Fitting an antibody to a DUF3168 domain-containing protein

The surface this antibody covers on its target, a DUF3168 domain-containing protein, is made mostly of loops beside a short stretch of helix. It offers exposed backbone, charged side chains and some nonpolar patches.

Target sequence: MVDPNVLADLLLAKLRSLPDIGARVYDGLVPERVPEAGGYIRPYIAFHAGLAADLPGERDLTGLVDVTVADWSPQTTVVGPDARICRIAAQQVTAALTNLPIGGGWLMPDPDAFRVTRPLPDTQATPARAYLPLQWRLITN

Starting antibody Fv: VH: EVQLVESGGGLVQPGKSLKLSCEASGFTFKKYVMHWVRQAPGRGLESVAYIYYNGKETKYADAVKGRFTVSRDNAKNLLFLQMNILKSEDTAMYYCARIYYSVGYWGQGTMVTVSS VL: DIQMTQSPSSLPASLGDRVTINCQASQDVDHYLNWYQQKPGKAPKLLIYYANVRADGVPSRFSGSGSGRDSSFTISSLESEDIGSYYCQQDNKPLLTFGPGTKLEIK

Folding the sequences together gives this model.
Amino acid sequence: MVDPNVLADLLLAKLRSLPDIGARVYDGLVPERVPEAGGYIRPYIAFHAGLAADLPGERDLTGLVDVTVADWSPQTTVVGPDARICRIAAQQVTAALTNLPIGGGWLMPDPDAFRVTRPLPDTQATPARAYLPLQWRLITN
Amino acid sequence: EVQLVESGGGLVQPGKSLKLSCEASGFTFKKYVMHWVRQAPGRGLESVAYIYYNGKETKYADAVKGRFTVSRDNAKNLLFLQMNILKSEDTAMYYCARIYYSVGYWGQGTMVTVSS
Amino acid sequence: DIQMTQSPSSLPASLGDRVTINCQASQDVDHYLNWYQQKPGKAPKLLIYYANVRADGVPSRFSGSGSGRDSSFTISSLESEDIGSYYCQQDNKPLLTFGPGTKLEIK
């Protein structure tokens, strides 16, 4: 299994290649003041890499096929100045990352995670913004 | 309901001063930047001034720099435009606006006429 | 400041025509470009934001395209209620700036 730090770097590079929002991909730490357009925040991604590990004892019932389940589940929280722009940006990220080949596998939306399906307002933030967490899972074999 | 109501326009002689006000309601005023936009009769739209949420950052059109000052009172939900050394070229309808991505809210405007 | 230009400045058209208005910015504004409609005696109304997204309640005959320095606005089939002036407006950087406008008239 690929080093999780290498996986994180590869995914960061992919996110940073995206038009517009790729200029504002933050690895864990979002600046106190994010870049702004004409008086509202520009869309950005808060990236949380997570850790990947082999799960010992994960095999099919025959024991003859070595099925490795990678427990690498990164999160990309997409933030926009309002819910509509946040959803548009999230669709761009989803299109870019779904089936992305990475680390000998591919990324898929994580079916087992809690999912926020609509952008939520960040009631504590000024200037006003909305966010949508997207959870991913590395699928191998 | 978001409302922006401008006031303070009128007829004024060149070289004099005038202060415009805009009263905001229906939203959390202090969370938004605000704009003054003007339109001379028969002409297009021209941004005049921009003010940040906290009132500490401002920008002005070149034509009004040094003569106009934008300010805000977040406690009272008021936006102001102090217009000094008025010229005939400043004759226009003045709009208070909240311009924010998917929504643009504009007042009805207040007319300023600068004439001898 | 970012300078905005529009063409044409005046556009006579017939009902049912496809109408296109062009906008150029002096700098790259990415997708931070809006289109406004203004009826005589009224405040401007936002039609298109983020270059190509219709505002709520705006009919599907209105559309925007382009990015960077060159953008366009299209009415697919002109209706009588579409008479008015149309402005592009960048919101990439303060001070926000408008194009000079295009007056749309029914012939």

Numbering is sequential along each chain. Antibody residues are marked heavy or light, and all others belong to the target. Each mutant is compared with the parent sequence, the best design up to that point. All structures and binding effects here come from computation, with nothing measured.

Problem. What happens when heavy Tyr100Met in CDR-H3 is combined with light Leu96Tyr in CDR-L3?

Solution. The mutant comes out about level in the prediction, and neither mutation is kept. Methionine still touches target Tyr40 but gives up the tyrosine's packing and hydrogen bonds at Pro81 and Ala128. Light Tyr96 gains hydrogen bonds to the backbone of Ala37 and Gly38, so a gain on one chain may offset a loss on the other.

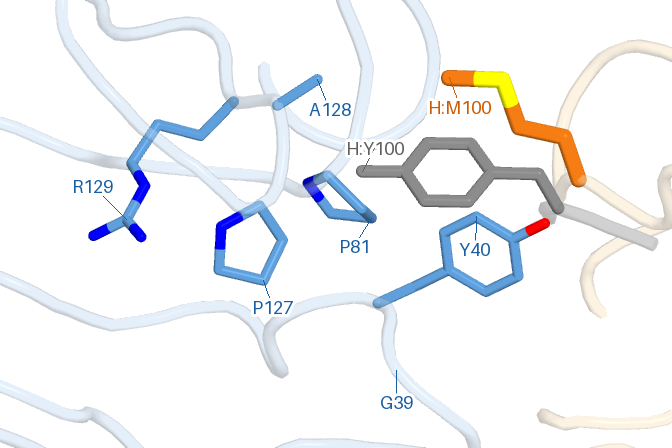
Heavy Tyr100Met, with the old side chain gray, the new one orange, and target residues including Tyr40, Pro81 and Ala128 blue. Each close-up shows one of several predicted models, with close polar atoms joined by dashes; the description keeps to bonds found in a majority of the models.

Problem. How does heavy Val33Ile in CDR-H1 fare together with heavy Tyr52Ser in CDR-H2?

Solution. The pair falls far behind in the prediction and is dropped. In the parent sequence, heavy Val33 rests against Gly39, while heavy Tyr52 lies against Arg33 and Glu36 and hydrogen-bonds to them. The mutant cannot be placed reliably on the target, so its contacts are unknown, and neither mutation can be blamed alone.

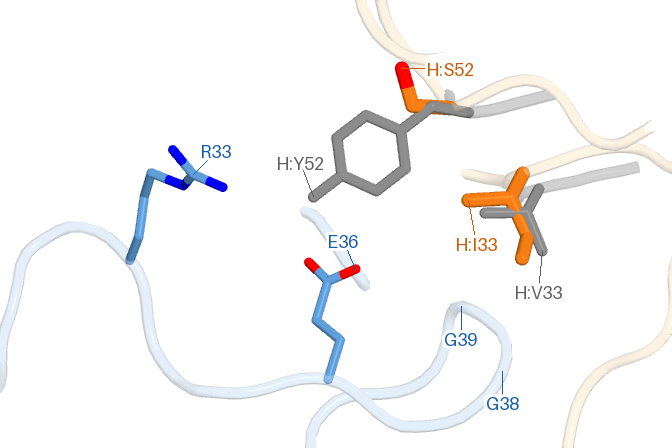
Heavy Val33Ile and Tyr52Ser with target Arg33, Glu36, Gly38 and Gly39.

Problem. What does heavy Tyr101Ser do in CDR-H3?

Solution. It outperforms the parent sequence by a wide margin in silico and is carried forward. Serine keeps the tyrosine's contacts with Tyr40 and Pro81, loses Ile85 and hydrogen-bonds to Asp82. The backbone of heavy Ser102 also bonds to Asp82, although heavy Tyr100 loses its bond to Pro81. A smaller side chain probably lets the loop settle more comfortably against the target.

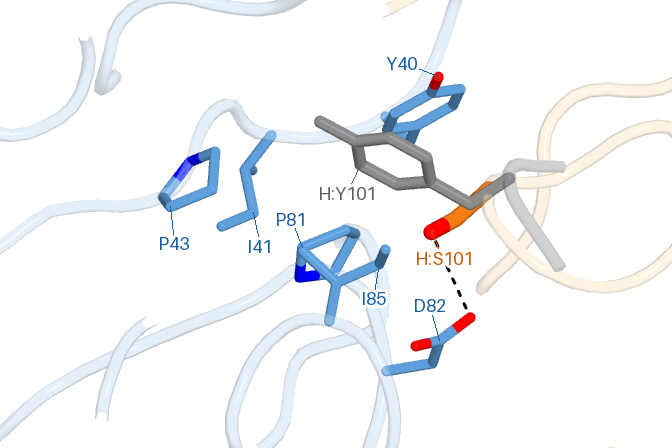
Heavy Tyr101Ser with target Tyr40, Pro81, Asp82 and Ile85.

Problem. What follows from heavy Tyr53Ile in CDR-H2 plus light Tyr32Phe in CDR-L1?

Solution. This mutant underperforms severely in silico and is set aside. Heavy Ile53 still meets Thr126 and Pro127, and light Phe32 keeps Ala37 and Tyr40 while adding Arg42. Elsewhere, heavy Lys31 loses its hydrogen bond to Ala125, and contacts with Arg84 and Gly38 lapse. These modest shifts do not readily explain so large a drop.

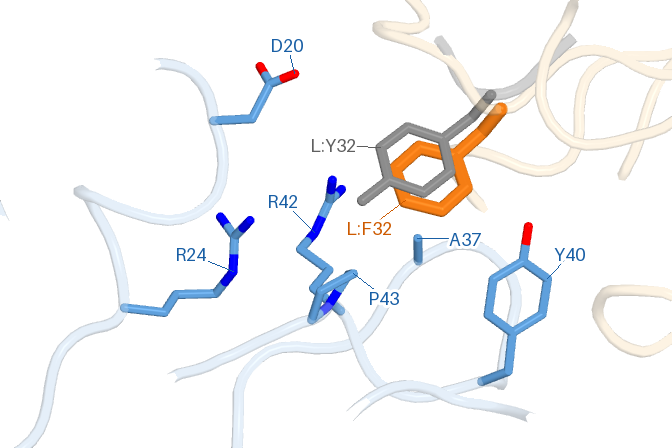
Light Tyr32Phe with target Ala37, Tyr40 and Arg42.

Problem. How does heavy Lys31Ile in CDR-H1 compare?

Solution. It comes out behind in the prediction, so lysine stays. Isoleucine preserves the main-chain bond with Ala128 and touches Thr126, but the hydrogen bonds to the backbone of Thr123 and Ala125 disappear. This target loop seems to suit a long side chain that can donate hydrogen bonds to its carbonyls.

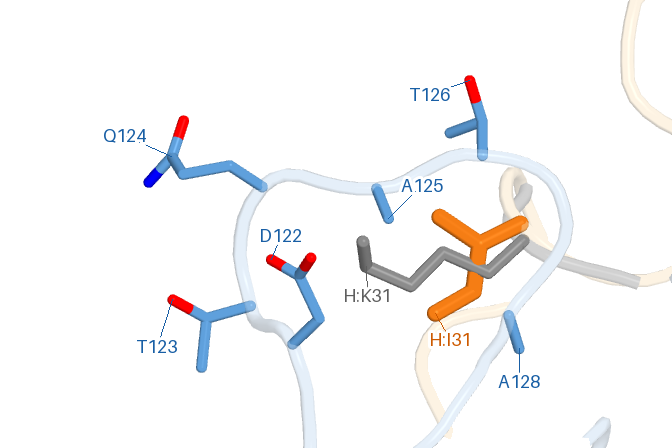
Heavy Lys31Ile with target Thr123, Ala125, Thr126 and Ala128.

Problem. What is the effect of heavy Tyr53Trp in CDR-H2 with heavy Ile99Leu in CDR-H3?

Solution. The combination underperforms in silico and is discarded. Tryptophan covers Thr126 and Pro127 as tyrosine does, and heavy position 99 has no lasting target contact with either side chain. Hydrogen bonds from heavy Lys31 to Ala128 and heavy Tyr52 to Arg33 are lost, suggesting that one or both mutations displace their neighbors.

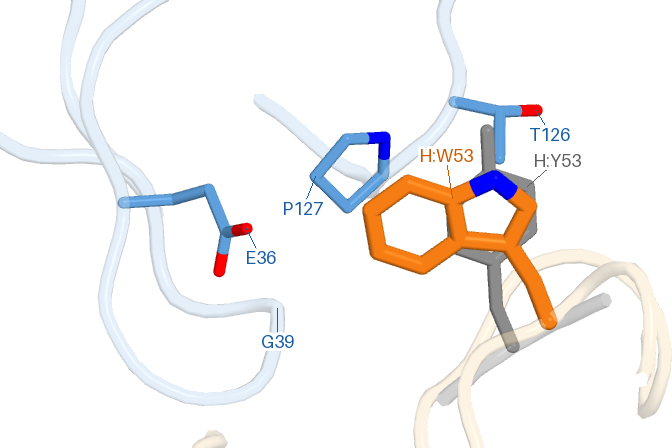
Heavy Tyr53Trp with target Glu36, Gly39, Thr126 and Pro127.

Problem. What about heavy Tyr52Trp alone in CDR-H2?

Solution. The prediction puts it behind, and tyrosine remains. The larger ring still lies against Arg33 and Glu36 but hydrogen-bonds to neither. Covering these charged residues without supplying a polar partner is a plausible cost.

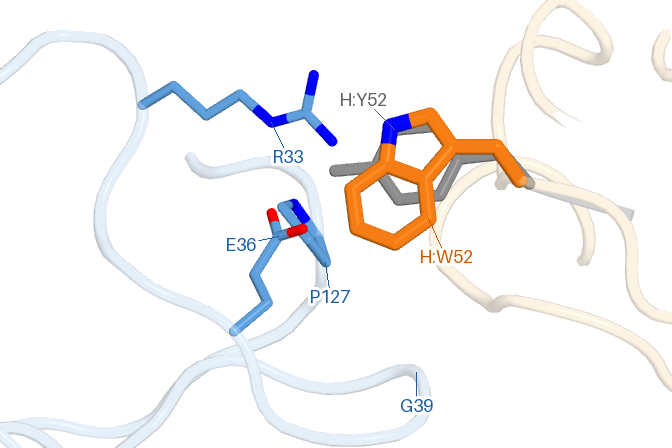
Heavy Tyr52Trp with target Arg33 and Glu36.

Problem. How does CDR-H3 respond to heavy Ser102Glu?

Solution. The mutant underperforms in silico and is not kept. The main-chain bond to Asp82 survives, but serine's side-chain bond to that residue and its contact with Arg84 go. Glutamate also places a negative charge beside Asp82, likely turning an attraction into a repulsion.

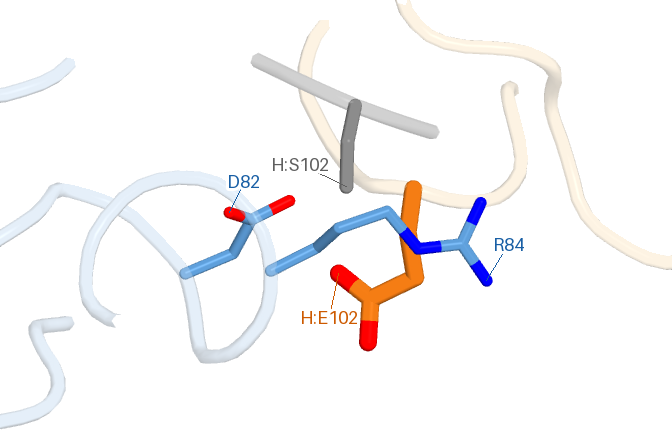
Heavy Ser102Glu with target Asp82 and Arg84.

Problem. What happens with heavy Ser101Ala in the same loop?

Solution. Alanine comes out ahead in the prediction and enters the parent sequence. It keeps Tyr40 and Pro81 and rests against Asp82 without serine's hydrogen bond. That bond is evidently dispensable, which suggests that small size is what makes both residues preferable to tyrosine. A methyl group may also be easier to bury here than a hydroxyl.

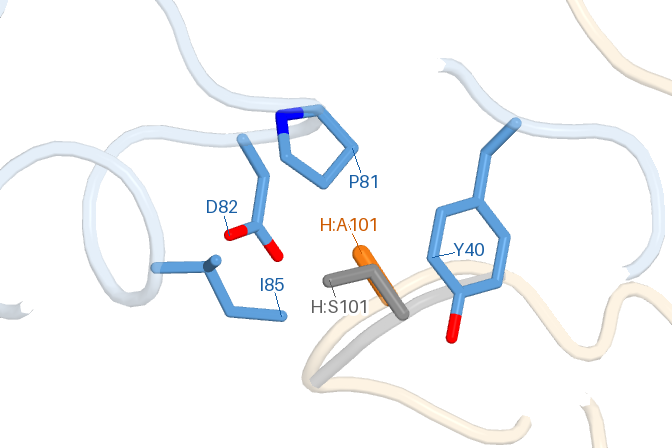
Heavy Ser101Ala with target Tyr40, Pro81 and Asp82.

Problem. How does the neighboring mutation, heavy Tyr100His, fare?

Solution. It roughly ties in silico, leaving the parent sequence unchanged. Histidine retains the contacts with Tyr40 and Ala128 and loses packing against Pro81 and Pro127, while its hydrogen bond goes to the backbone of Pro81 instead of Ala128. Another polar ring can apparently do much of tyrosine's job.

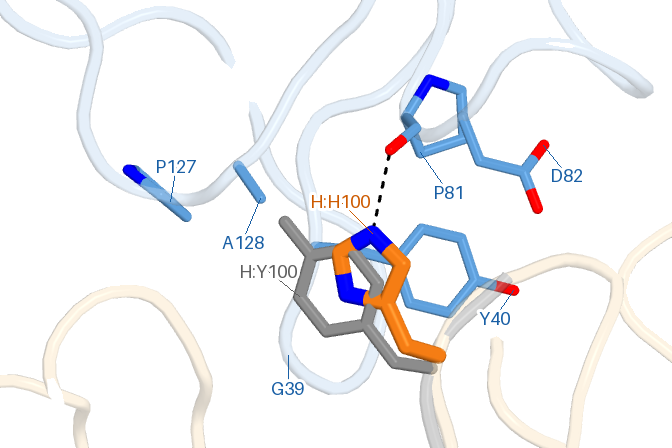
Heavy Tyr100His with target Tyr40, Pro81, Pro127 and Ala128.

Problem. What does heavy Tyr52Arg do in CDR-H2?

Solution. The prediction shows little difference, and the mutation is not adopted. In place of tyrosine's hydrogen bonds and packing, arginine forms a salt bridge with Glu36 while approaching the positive Arg33. Attraction and repulsion may roughly cancel.

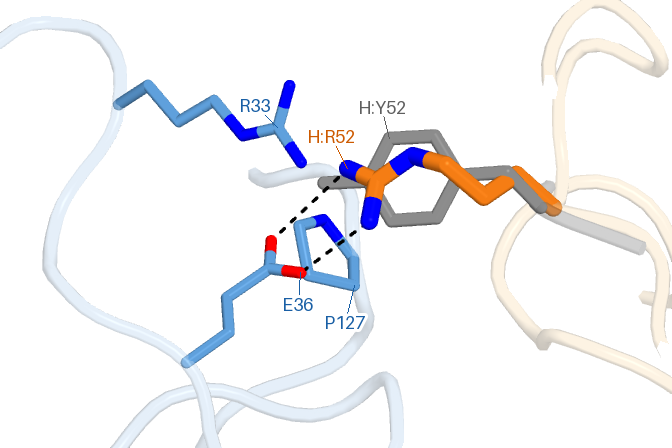
Heavy Tyr52Arg with target Arg33 and Glu36.

Problem. What comes of pairing heavy Tyr50Thr in CDR-H2 with light Tyr50Val in CDR-L2?

Solution. Together they outperform the parent sequence in silico, and both are carried forward. Heavy Thr50 gives up Gly39, and light Val50 keeps Ile85 but loses Ile88. Heavy Tyr52 now meets Gly39 and drops its bonds to Arg33 and Glu36, while heavy Tyr53 gains a hydrogen bond to Glu36. Removing bulk may permit this rearrangement, though the share of each mutation is unknown.

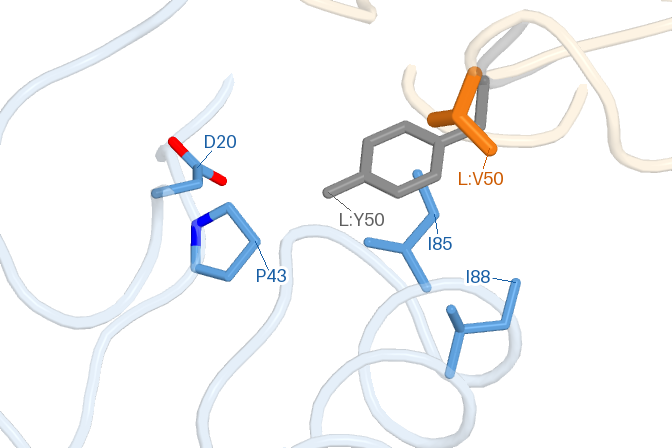
Light Tyr50Val with target Ile85 and Ile88.

Problem. How does light Asn92Asp in CDR-L3 compare?

Solution. It runs about even in the prediction, so asparagine stays. The side-chain hydrogen bond to Arg42 becomes a salt bridge, the main-chain bond to Arg42 persists, and a backbone bond with Gly38 appears. The cost of stripping water from a charged group may absorb the gain.

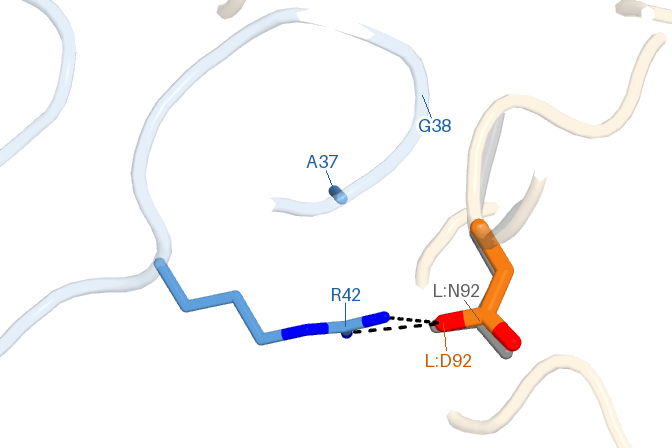
Light Asn92Asp with target Ala37, Gly38 and Arg42.

Problem. What if CDR-L3 carries both light Asn92Tyr and light Lys93Thr?

Solution. The result is essentially unchanged in silico, and neither is retained. Tyrosine leans against Arg42 in place of asparagine's side-chain bond, and the main-chain bond again survives. Light position 93 only grazes the target before and after. The contact with Arg42 may depend more on backbone placement than on the side chain.

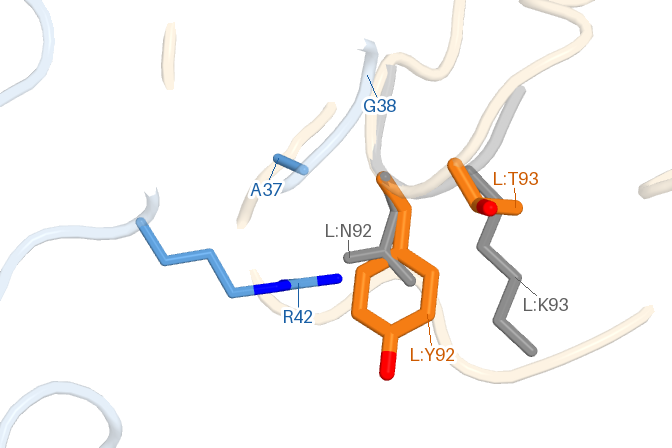
Light Asn92Tyr and Lys93Thr with target Ala37, Gly38 and Arg42.

Problem. What is the effect of heavy Tyr100Leu in CDR-H3?

Solution. Leucine comes out behind in the prediction and is dropped. It touches Tyr40 but loses Pro81 and Ala128, including the hydrogen bond to the latter's backbone. A polar ring seems to bridge these target loops better. Methionine makes similar losses without falling behind, but its accompanying light-chain mutation may compensate.

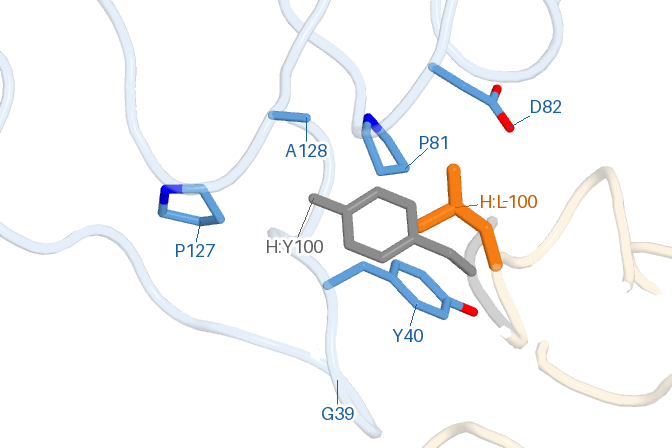
Heavy Tyr100Leu with target Tyr40, Pro81 and Ala128.

Problem. How does light Leu96Trp in CDR-L3 fare?

Solution. It underperforms by a wide margin in silico, and leucine stays. Tryptophan keeps the contact with Gly38 and adds a hydrogen bond to its backbone, but light Tyr32 loses Tyr40 and heavy Lys31 no longer rests against Ala128. The double ring may push the partners out of alignment. Tyrosine is tolerated here alongside heavy Tyr100Met, so not every aromatic residue is excluded.

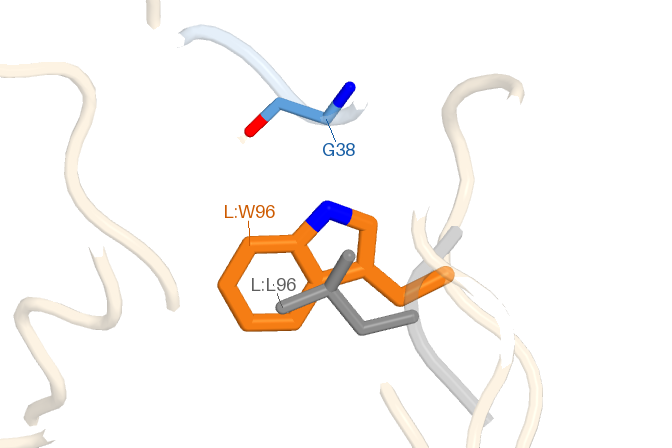
Light Leu96Trp with target Gly38.

The best design overall carries heavy Tyr50Thr, heavy Tyr101Ala and light Tyr50Val. It comes out far ahead of the starting antibody in the prediction, and its interface is modelled with confidence.

Final sequence: VH: EVQLVESGGGLVQPGKSLKLSCEASGFTFKKYVMHWVRQAPGRGLESVATIYYNGKETKYADAVKGRFTVSRDNAKNLLFLQMNILKSEDTAMYYCARIYASVGYWGQGTMVTVSS VL: DIQMTQSPSSLPASLGDRVTINCQASQDVDHYLNWYQQKPGKAPKLLIYVANVRADGVPSRFSGSGSGRDSSFTISSLESEDIGSYYCQQDNKPLLTFGPGTKLEIK

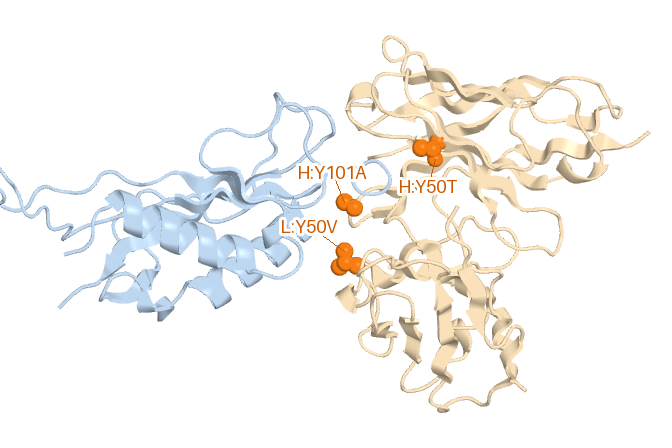
The whole final complex, with the target pale blue, the antibody pale orange and the side chains that differ from the start as orange spheres.

Against this target, the predictions favor a compact CDR-H3 facing Tyr40, Pro81 and Asp82. That means a polar ring, tyrosine or histidine, at heavy 100, a small residue at heavy 101, with alanine the best tried, and serine at heavy 102 to bond with Asp82. They also favor heavy Lys31 for the backbone of Thr123 and Ala125, and the smaller heavy Thr50 and light Val50 taken as a pair.

Around that core, the modelled interface gives Arg33 and Glu36 polar partners through heavy Tyr53, with heavy Glu57 also pairing with Arg33. Light Tyr32, Asp91 and Asn92 hold the loop from Ala37 to Arg42, and light 92 accepts varied side chains. Light Tyr49, Val50 and Val53 cover the helix at Ile85 and Ile88, while light Asp56 forms a salt bridge with Arg84.

The predictions argue against an acid at heavy 102, against replacing the hydrogen-bonding side chain at heavy 31 or 100 with a branched hydrocarbon, and against tryptophan at heavy 52 or light 96.